# Designing a minibinder for a bacterial MPN domain-containing protein

Target sequence: MKLNKTVVEKIYNHALHEYPDECCGIITGTAGYQDVHLCSNIQNRLHTEDPLRYPRDAHTAYTIDRSEFDGIIASARQQGNDVIALYHSHCDHESYFSEEDVAAQTVFGEPEYPHALHVVVSVMNGRIHDIKCFRWDGGTKVFYVVKNFFDE

Starting binder: MLEEIIEYFGEDAELLKEFLEENYDWLLKMVQELGVSEEFFDKLMEKIRAAETIEEVEELLELWNPQAKRMLYLFFKREYIPRLRRQ

Backbone model:
């Protein structure tokens, strides 16, 4: 599956707008239809409310509000669509899939959406630096880099 | 962190499972905050219920990511244990 050029453009714009905080969002649809949901990153609120539980702020972490996430998924599934990708940005760091990114997607050792693409956009000094895509391999239990994941 | 919880329940699989079941509502709220659906969490709980030995329960809990393990431990130390001591 490949993501549409307009989807990638929306991801870029979202990442630039939120810099120097991480952005996050969900792409729903089917192979031929893709809808981008720009989600709120509530990490700063969580960090302020409980810094022991959430030791990082939005500069280096993201959390999608659970109600927002569930509402997006429920609405998409009601229309015969599903999650096809999740995205977030890294601010002033490369677009690798970190141990923390892996941990966030494998809370109990495997991802809830094992077929979803995971898109990471690197924004450095307020400019798009790089974009990469990752996918879960259920056989090896690791995420691997997906090449040619979007239309130019 | 998990070691202390397991030792508290005497390394008894049924007591540890009972602890998790008694606190299902709190656990569900926690995992939903970490981005996990109720349906996905219920599948994990079914695996835990089916475990017969403490080693099997421990293996399932060790798969939890570091943040989930930390949150479980903080709940155990700060909410669960103090509630029992007030009895």
């Amino acid at each position: 599956m490949k993501l549409n050029k307009t989807v990638v453009e929306k991801i870029y714009n979202h990442a630039l707008h939120e810099y120097p905080d991480e952005c996050c969002g969900i792409i729903t649809g089917t192979a031929g239809y893709q809808d981008v949901h720009l989600c709120s990153n509530i990490q700063n609120r969580l960090h302020t409310e409980d810094p022991l539980r959430y030791p990082r702020d939005a500069h280096t972490a993201y959390t999608i509000d659970r109600s927002e996430f569930d509402g997006i998924i429920a609405s998409a599934r009601q229309q015969g669509n599903d999650v096809i990708a999740l995205y977030h940005s890294h601010c002033d760091h490369e677009s690798y899939f970190s141990e923390e990114d892996v941990a966030a997607q494998t809370v109990f050792g495997e991802p809830e959406y094992p077929h979803a693409l995971h898109v990471v956009v690197s924004v450095m000094n307020g400019r798009i630096h790089d974009i990469k895509c990752f996918r879960w391999d259920g056989g090896t239990k690791v995420f691997y880099v997906v090449k040619n994941f979007f239309d130019e | 962190m998990l070691e202390e919880i397991i030792e508290y329940f005497g390394e008894d699989a049924e007591l540890l499972k009972e602890f998790l079941e008694e606190n299902y509502d709190w656990l569900l709220k926690m995992v939903q905050e970490l981005g996990v659906s109720e349906e996905f969490f219920d599948k994990l709980m079914e695996k835990i219920r089916a475990a017969e030995t403490i080693e099997e329960v421990e293996e399932l809990l060790e798969l939890w990511n570091p943040q989930a393990k930390r949150m479980l431990y903080l709940f155990f130390k700060r909410e669960y244990i103090p509630r029992l001591r007030r009895q």

The structures and binding effects described here may be plausible, but all are computed and none has been measured.

## The binder's helix 3 and the target's Phe108 loop

Step 1. Is predicted binding diminished when the binder carries Phe40 to Arg, Asn65 to Phe and Arg78 to Thr?

Result: Yes, greatly. In the starting binder, Phe40 of helix 3 rests against the target's Phe108, Glu110, Pro111 and Glu112, while loop residue Asn65 hydrogen bonds to the backbone of the target's Ala103 and Val107. Arg78 only grazes the target's Leu52. The variant cannot be placed reliably on the target, so losing the ring at 40 or the amide at 65 is only a suspected cause.

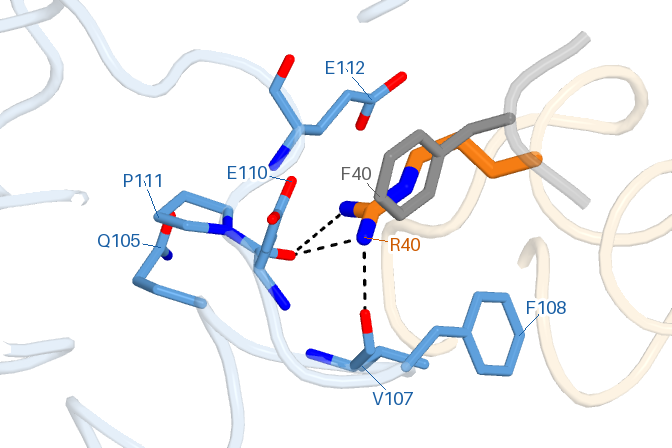
Phe40 to Arg beside the target's Val107, Phe108 and Glu110 to Glu112, with the old side chain gray, the new one orange and target residues blue. Throughout, dashed lines are the polar contacts of just the one model drawn; some don't hold up in repeat predictions, and the text doesn't count them.

Step 2. Which direction does predicted binding move with Gln32 to Met and Phe40 to Leu?

Result: Sharply downward. The binder's Gln32, in helix 2, originally lies against the target's Arg66. Methionine removes its polar amide, and leucine offers less flat surface than Phe40. Either could matter, but again no trustworthy arrangement of the complex emerges.

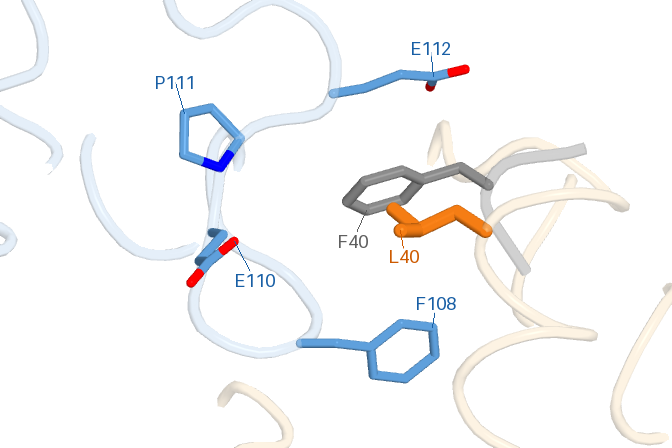
Phe40 to Leu with the target's Phe108, Glu110, Pro111 and Glu112.

## Helix 5, Phe40 and the binder's loops

Step 3. Do Met71 to His and Leu84 to Lys weaken or strengthen predicted binding?

Result: They strengthen it, and both are carried forward in the best design so far. In the binder's helix 5, Met71 simply leans on the target's Arg53. His71 hydrogen bonds to Arg53, including its backbone, and packs against it and neighbouring Tyr54. The binder's Leu74 also settles against Arg53 and its Arg78 forms a salt bridge with the target's Asp50, although its Leu34 eases off the target's Val107.

Position 84 has no lasting contact before or after. Histidine, a ring that can both pack and hydrogen bond, is therefore the likelier cause, though it is not tested alone.

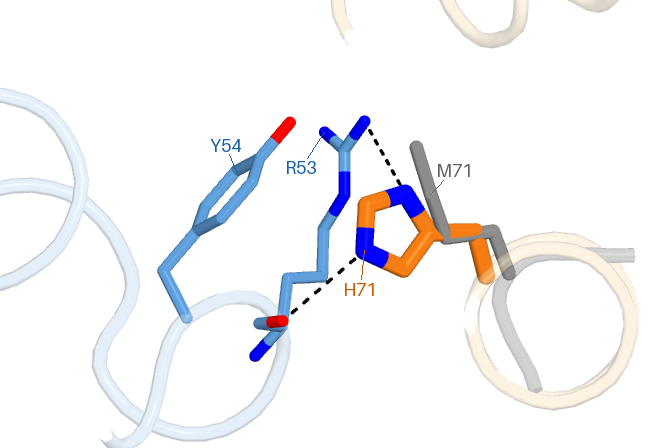
Met71 to His with the target's Arg53 and Tyr54.

Step 4. Is predicted binding diminished in the variant with Val36 to Lys, Asn65 to Ser and Gln67 to Leu?

Result: Yes, severely, compared with the best design so far. In the binder's loops, Lys36 keeps valine's packing on the target's Val107 and Phe108 and adds a hydrogen bond to the target's Gln105 backbone. The shorter Ser65 keeps the backbone pairing with Val107 but loses the hydrogen bond to the target's Ala103. Position 67 stays marginal. Elsewhere, the binder's Glu33 and His71 lose hydrogen bonds to the target's Tyr54 and Arg53 backbone, respectively, and these losses may outweigh the gain.

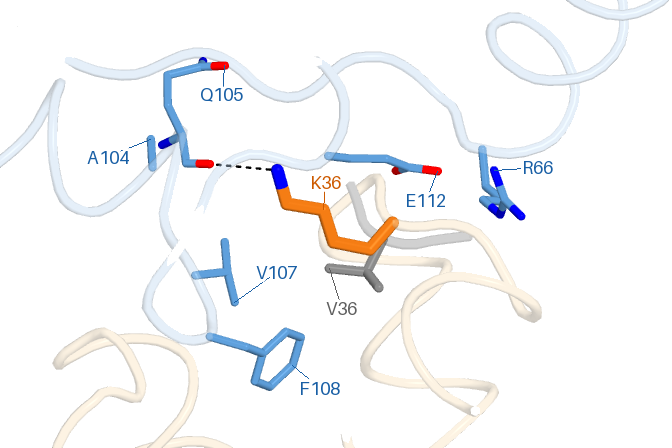
Val36 to Lys among the target's Arg66, Gln105, Val107 and Phe108.

Step 5. Which way does predicted binding move with Gln32 to Asn, Phe40 to Trp and Arg78 to Phe?

Result: Far downward. The shorter Asn32 hardly reaches the target's Arg66. Trp40 retains the target's Glu112 but leaves its Phe108 and Glu110, suggesting that a larger ring fits poorly. Uncharged Phe78 cannot pair with the target's Asp50, and the binder's Glu33 also loses its hold on the target's Arg53 and Tyr54.

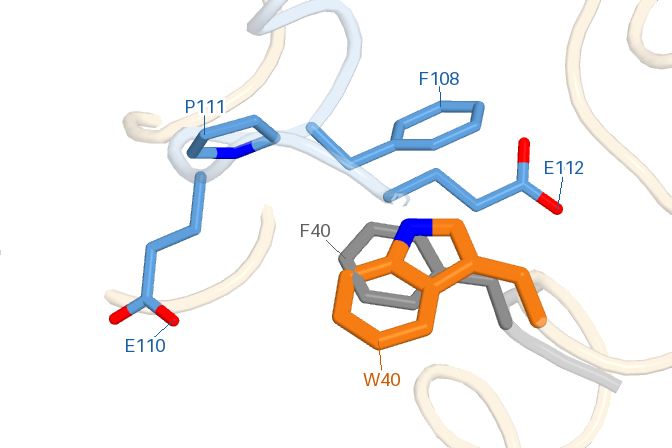
Phe40 to Trp with the target's Phe108 and Glu110 to Glu112.

Step 6. Do Leu34 to Ile and Phe40 to Leu weaken or strengthen modelled binding?

Result: They weaken it. Position 34, in the binder's helix 2, only brushes the target with either side chain. Leu40 keeps contact with the target's Glu112 but not Phe108 or Glu110, and the binder's Gln32 and Gly35 let go of the target's Arg66. Leucine may cover this loop less well than phenylalanine does.

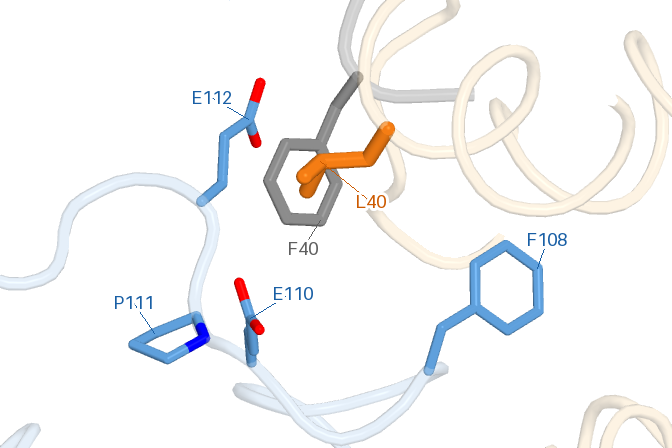
Phe40 to Leu beside the target's Phe108, Glu110, Pro111 and Glu112.

Step 7. Is predicted binding diminished by Phe40 to Tyr, Ala68 to Gly and Arg70 to Thr?

Result: Yes, greatly. Beforehand, the binder's Arg70 hydrogen bonds to the target's Leu52 backbone, and its Ala68 skims the target's Val107. Threonine is much shorter than arginine, glycine tends to loosen helices, and tyrosine adds a hydroxyl to a packed ring. With no reliable model of this complex, these remain possible explanations.

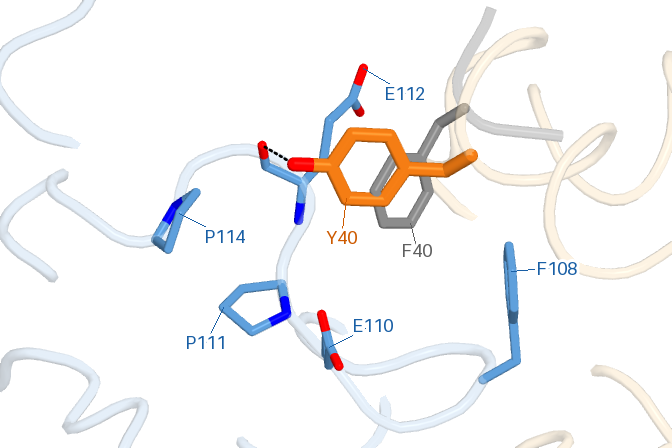
Phe40 to Tyr with the target's Phe108, Glu110 to Glu112 and Pro114.

Step 8. Which direction does predicted binding take with Gln67 to Asn, Leu74 to Thr and Arg78 to Lys?

Result: Downward. None of these helix 5 positions stays in steady contact. Gln67 has little to lose, but Thr74 gives up leucine's packing on the target's Leu52 and Arg53, and Lys78 does not keep the salt bridge to the target's Asp50. Positive charge alone may be insufficient at 78, where arginine offers more reach and a broader bonding group.

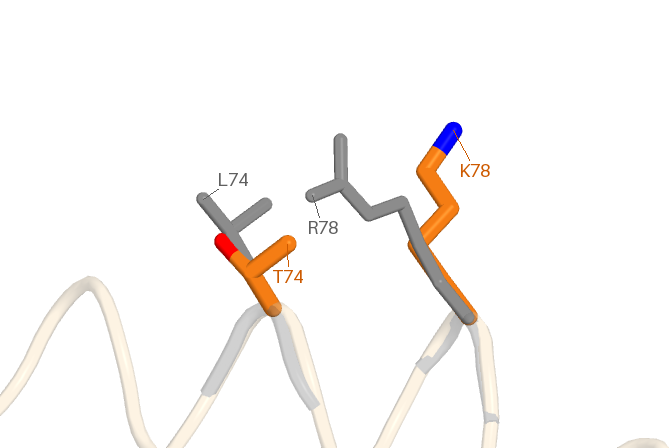
Arg78 to Lys and Leu74 to Thr, with the old binder overlaid on the new pose and no target residue near enough to draw.

## Helix 2 and the target's arginines

Step 9. Do Glu33 to Asp and Leu74 to Val weaken or strengthen predicted binding?

Result: They weaken it greatly. The binder's Glu33 forms a salt bridge with the target's Arg53 and a hydrogen bond with its Tyr54. Aspartate, one carbon shorter, makes neither. Val74 still meets Arg53 but no longer the target's Leu52, and the binder's His71 loses a hydrogen bond to Arg53. Both mutations preserve chemistry while shortening the side chain, so reach probably matters here.

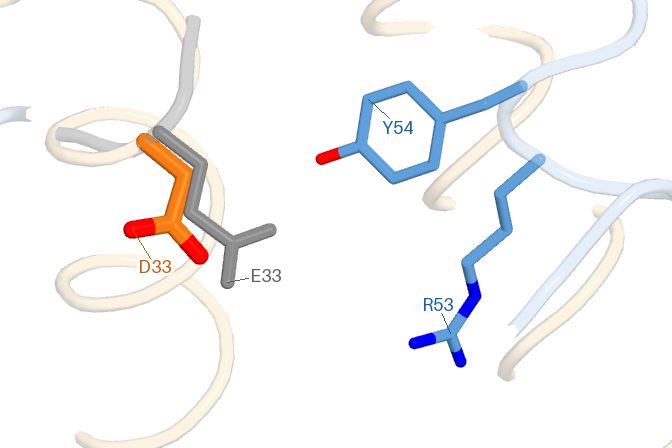
Glu33 to Asp with the target's Arg53 and Tyr54.

Step 10. Is predicted binding diminished in the Gln32 to Arg, Phe41 to Tyr variant?

Result: Yes, it is diminished. Arg32 still lies against the target's Arg66 and gains a salt bridge to the target's Asp70, but it brings two positive charges together. Tyr41, in helix 3, packs on the target's Phe108 as phenylalanine does. The binder's Glu33 also loses its salt bridge to the target's Arg53. Repulsion and that loss may cancel the benefit of the new pairing.

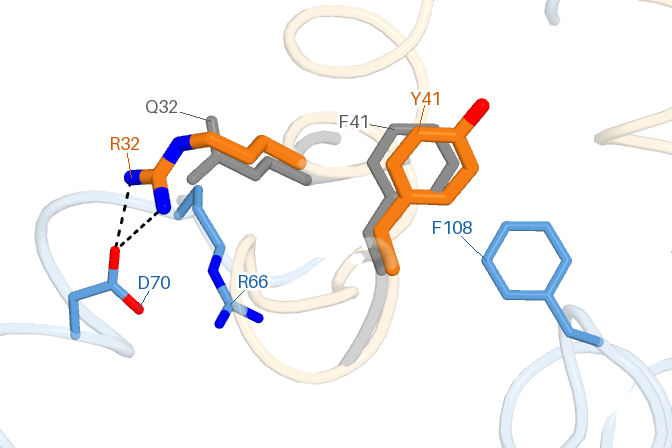
Gln32 to Arg and Phe41 to Tyr with the target's Arg66, Asp70 and Phe108.

Step 11. Which direction does modelled binding move with Met30 to Asn and Gln32 to Arg?

Result: Downward. Asn30 turns methionine's glancing contact with the target's Arg53 into a hydrogen bond, and Arg32 again pairs with the target's Asp70 while crowding its Arg66. Contacts are gained, yet the design does worse. The like charges shared with step 10 are a reasonable suspect, though Arg32 is never tested alone.

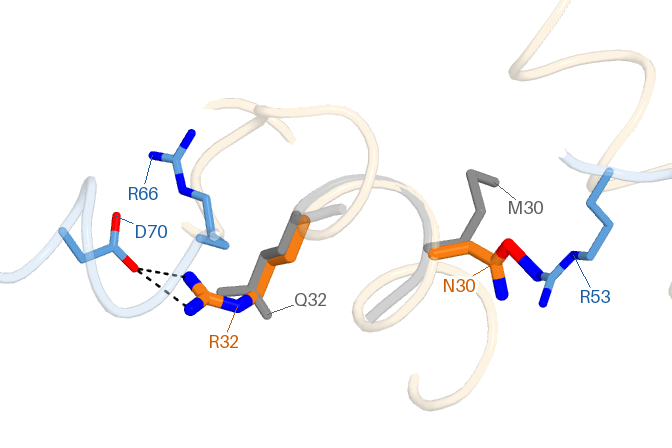
Gln32 to Arg and Met30 to Asn with the target's Arg53, Arg66 and Asp70.

## Around the target's Phe108

Step 12. Do Leu44 to Asn, Glu62 to Lys and Lys77 to Val weaken or strengthen predicted binding?

Result: They strengthen it, and all three join His71 and Lys84 in the best design so far. Asn44, in helix 3, lies against the target's Phe108 just as leucine does. Position 62 in helix 4 and position 77 in helix 5 have no persistent target contact in either form. The contacts do not explain the gain, and no single mutation can be credited.

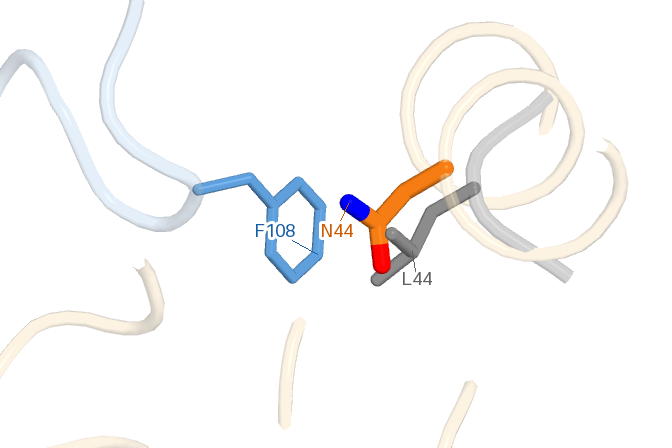
Leu44 to Asn with the target's Phe108.

Step 13. Is predicted binding diminished by Val36 to Leu and Phe41 to Tyr?

Result: Yes, by a wide margin. Both positions keep their packing on the target's Phe108, and Leu36 also keeps the target's Val107 while adding a backbone hydrogen bond to its Arg66. However, the binder's Arg70 and His71 lose their bonds to the backbone of the target's Leu52 and Arg53. Extra bulk near Phe108 may shift the binder enough to disturb helix 5.

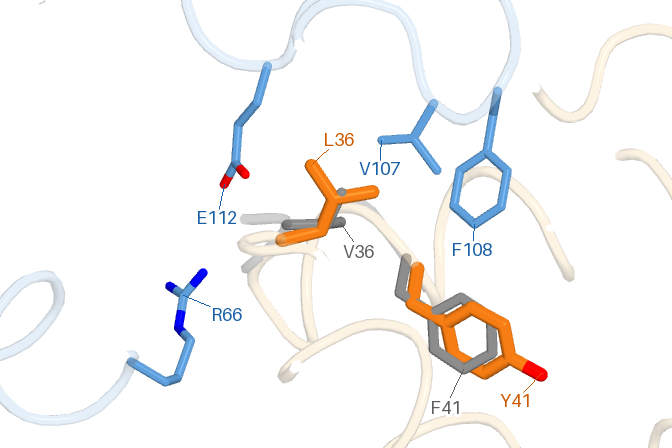
Val36 to Leu and Phe41 to Tyr with the target's Arg66, Val107, Phe108 and Glu112.

Step 14. Which way does predicted binding go with Phe40 to Tyr, Phe41 to Tyr and Leu63 to Ile?

Result: Downward. Both tyrosines stay against the target's Phe108, and Tyr40 gains a hydrogen bond to the target's Glu110 backbone while leaving its Pro111. In helix 4, Ile63 packs on Phe108 but loses the backbone pairing that Leu63 makes with the target's Gly109. The binder's Arg70 again releases the target's Leu52. The new contacts seem a poor exchange for the old.

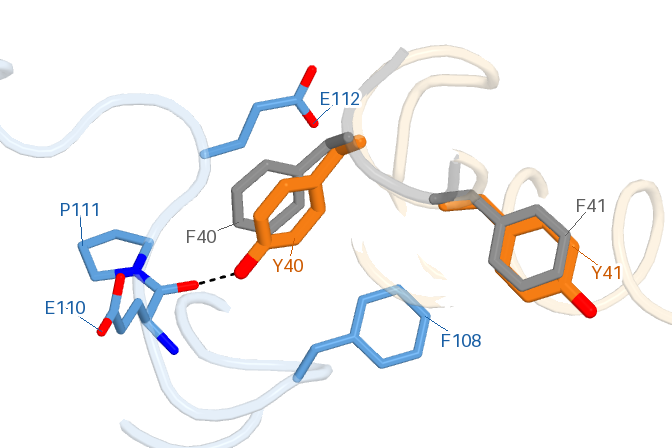
Phe40 to Tyr and Phe41 to Tyr with the target's Phe108 and Glu110 to Glu112.

Step 15. Do Phe40 to Leu and His71 to Leu weaken or strengthen predicted binding?

Result: They weaken it greatly. Leu40 keeps the target's Phe108 and Glu112 but loses its Pro111. Leu71 cannot make histidine's side-chain hydrogen bonds and scarcely meets the target's Arg53, while the binder's Arg70 and Leu74 both come away from the target's Leu52. This fits the idea that His71 helps seat helix 5, though Leu40 may share the blame.

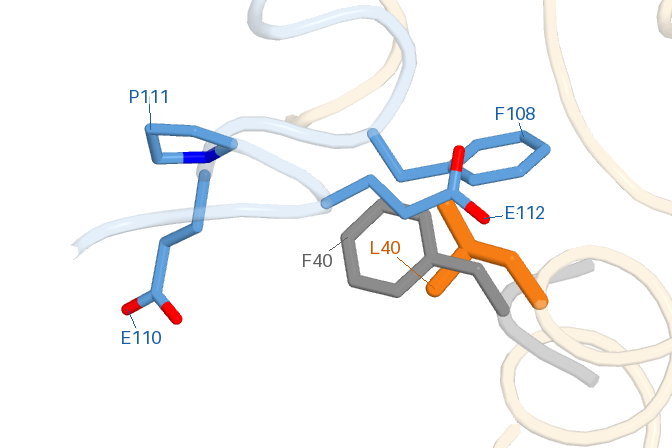
Phe40 to Leu with the target's Phe108, Pro111 and neighbouring glutamates.

## The binder's Val36 loop and helix 2

Step 16. Is predicted binding diminished in the Val36 to Ala, Arg78 to Asn variant?

Result: Yes. Ala36 still touches the target's Val107 and Phe108, but the binder's adjacent Ser37 loses its backbone bond to the target's Glu112, and the binder's Glu39 comes close to that same negative charge. Short, neutral Asn78 abandons the salt bridge with the target's Asp50. Either the altered loop or the lost bridge could account for the decline.

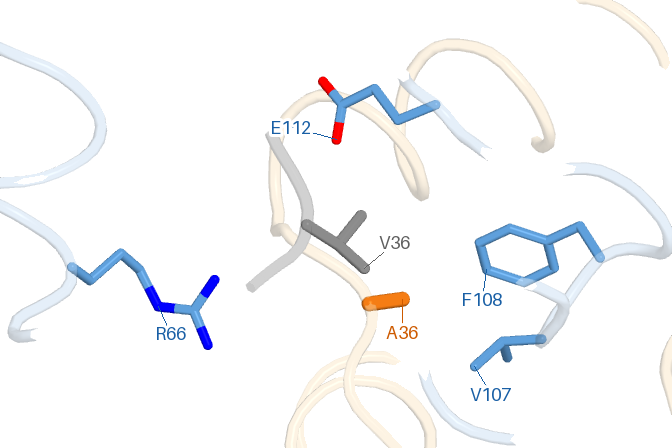
Val36 to Ala with the target's Arg66, Val107, Phe108 and Glu112.

Step 17. Which direction does predicted binding move with Val36 to Ile, Leu63 to Arg and His71 to Glu?

Result: Downward. Ile36 preserves valine's packing, and Arg63 keeps the backbone pairing with the target's Gly109. Glu71 might be expected to attract the target's Arg53, yet it only grazes it, giving up histidine's hydrogen bonds and packing. A salt bridge between the binder's Lys47 and the target's Glu110 does not compensate. Ring shape may matter more than opposite charge at 71.

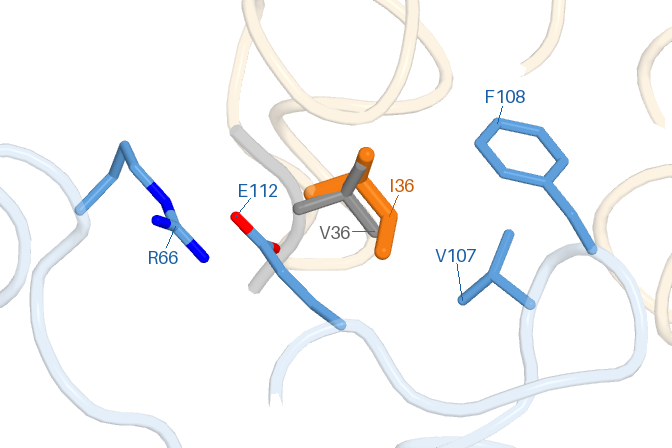
Val36 to Ile with the target's Arg66, Val107, Phe108 and Glu112.

Step 18. Do Trp26 to Asp, Glu33 to Tyr and Gln67 to Tyr weaken or strengthen predicted binding?

Result: They weaken it. Tyr33 packs against the target's Tyr54 but forfeits glutamate's hydrogen bond to it and the salt bridge to the target's Arg53. Tyr67 gains packing on the target's Ala103, where glutamine only brushes Arg53 and Tyr54. The lost polar contacts are a likely cause, although replacing Trp26, which makes no steady target contact, could also unsettle the binder's fold.

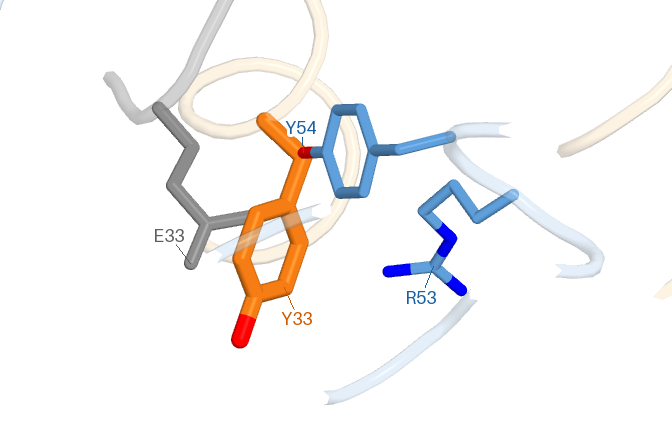
Glu33 to Tyr with the target's Arg53 and Tyr54.

## What this target wants from a binder

The best design overall comes from step 12 and carries Leu44 to Asn, Glu62 to Lys, Met71 to His, Lys77 to Val and Leu84 to Lys. It is predicted to bind far better than the starting design, with a confidently modelled interface.

Final binder: MLEEIIEYFGEDAELLKEFLEENYDWLLKMVQELGVSEEFFDKNMEKIRAAETIEEVEELLKLWNPQAKRHLYLFFVREYIPRKRRQ

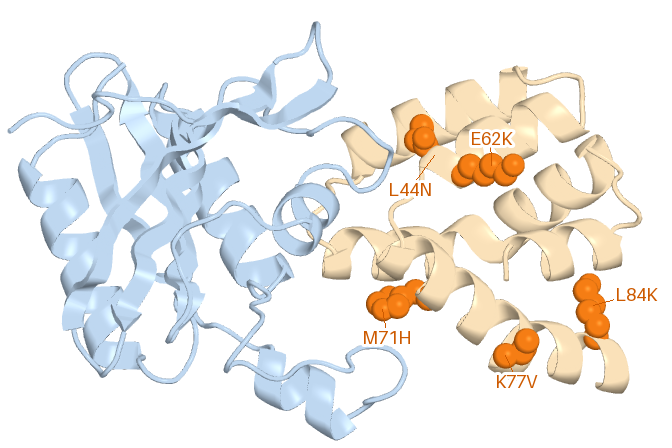
The whole final complex, with the target pale blue, the binder pale orange and the side chains that differ from the start as orange spheres.

Every step changes several residues, so preferences at single positions are inferences. Around the target's Val107 and Phe108, the predictions favor a mostly nonpolar cradle of the binder's Val31, Val36, Phe40, Phe41 and Trp64, with asparagine accepted at 44. Every variant replacing Val36, Phe40 or Phe41 fares worse, even with a close relative. Hydrogen bonds secure the cradle's rim: the binder's Ser37 holds the target's Glu112, its Leu63 backbone holds Gly109, and its Asn65 holds Ala103 and Val107.

Along the target's Asp50 to Tyr54, the predictions favor side chains with both reach and matching chemistry. The binder offers a full-length acid, Glu33, and a hydrogen-bonding ring, His71, to the target's Arg53 and Tyr54. Its Arg70 bonds to the target's Leu52 backbone, its nonpolar Leu74 covers Leu52 and Arg53, and its Arg78 reaches the target's Asp50. Beside the target's Arg66, the binder's neutral Gln32 and Gly35 backbone are preferred.

The predictions argue against shortening these side chains, placing a positive charge beside the target's Arg66, resizing the residues at binder positions 36, 40 and 41, or gaining a new contact at the expense of established hydrogen bonds.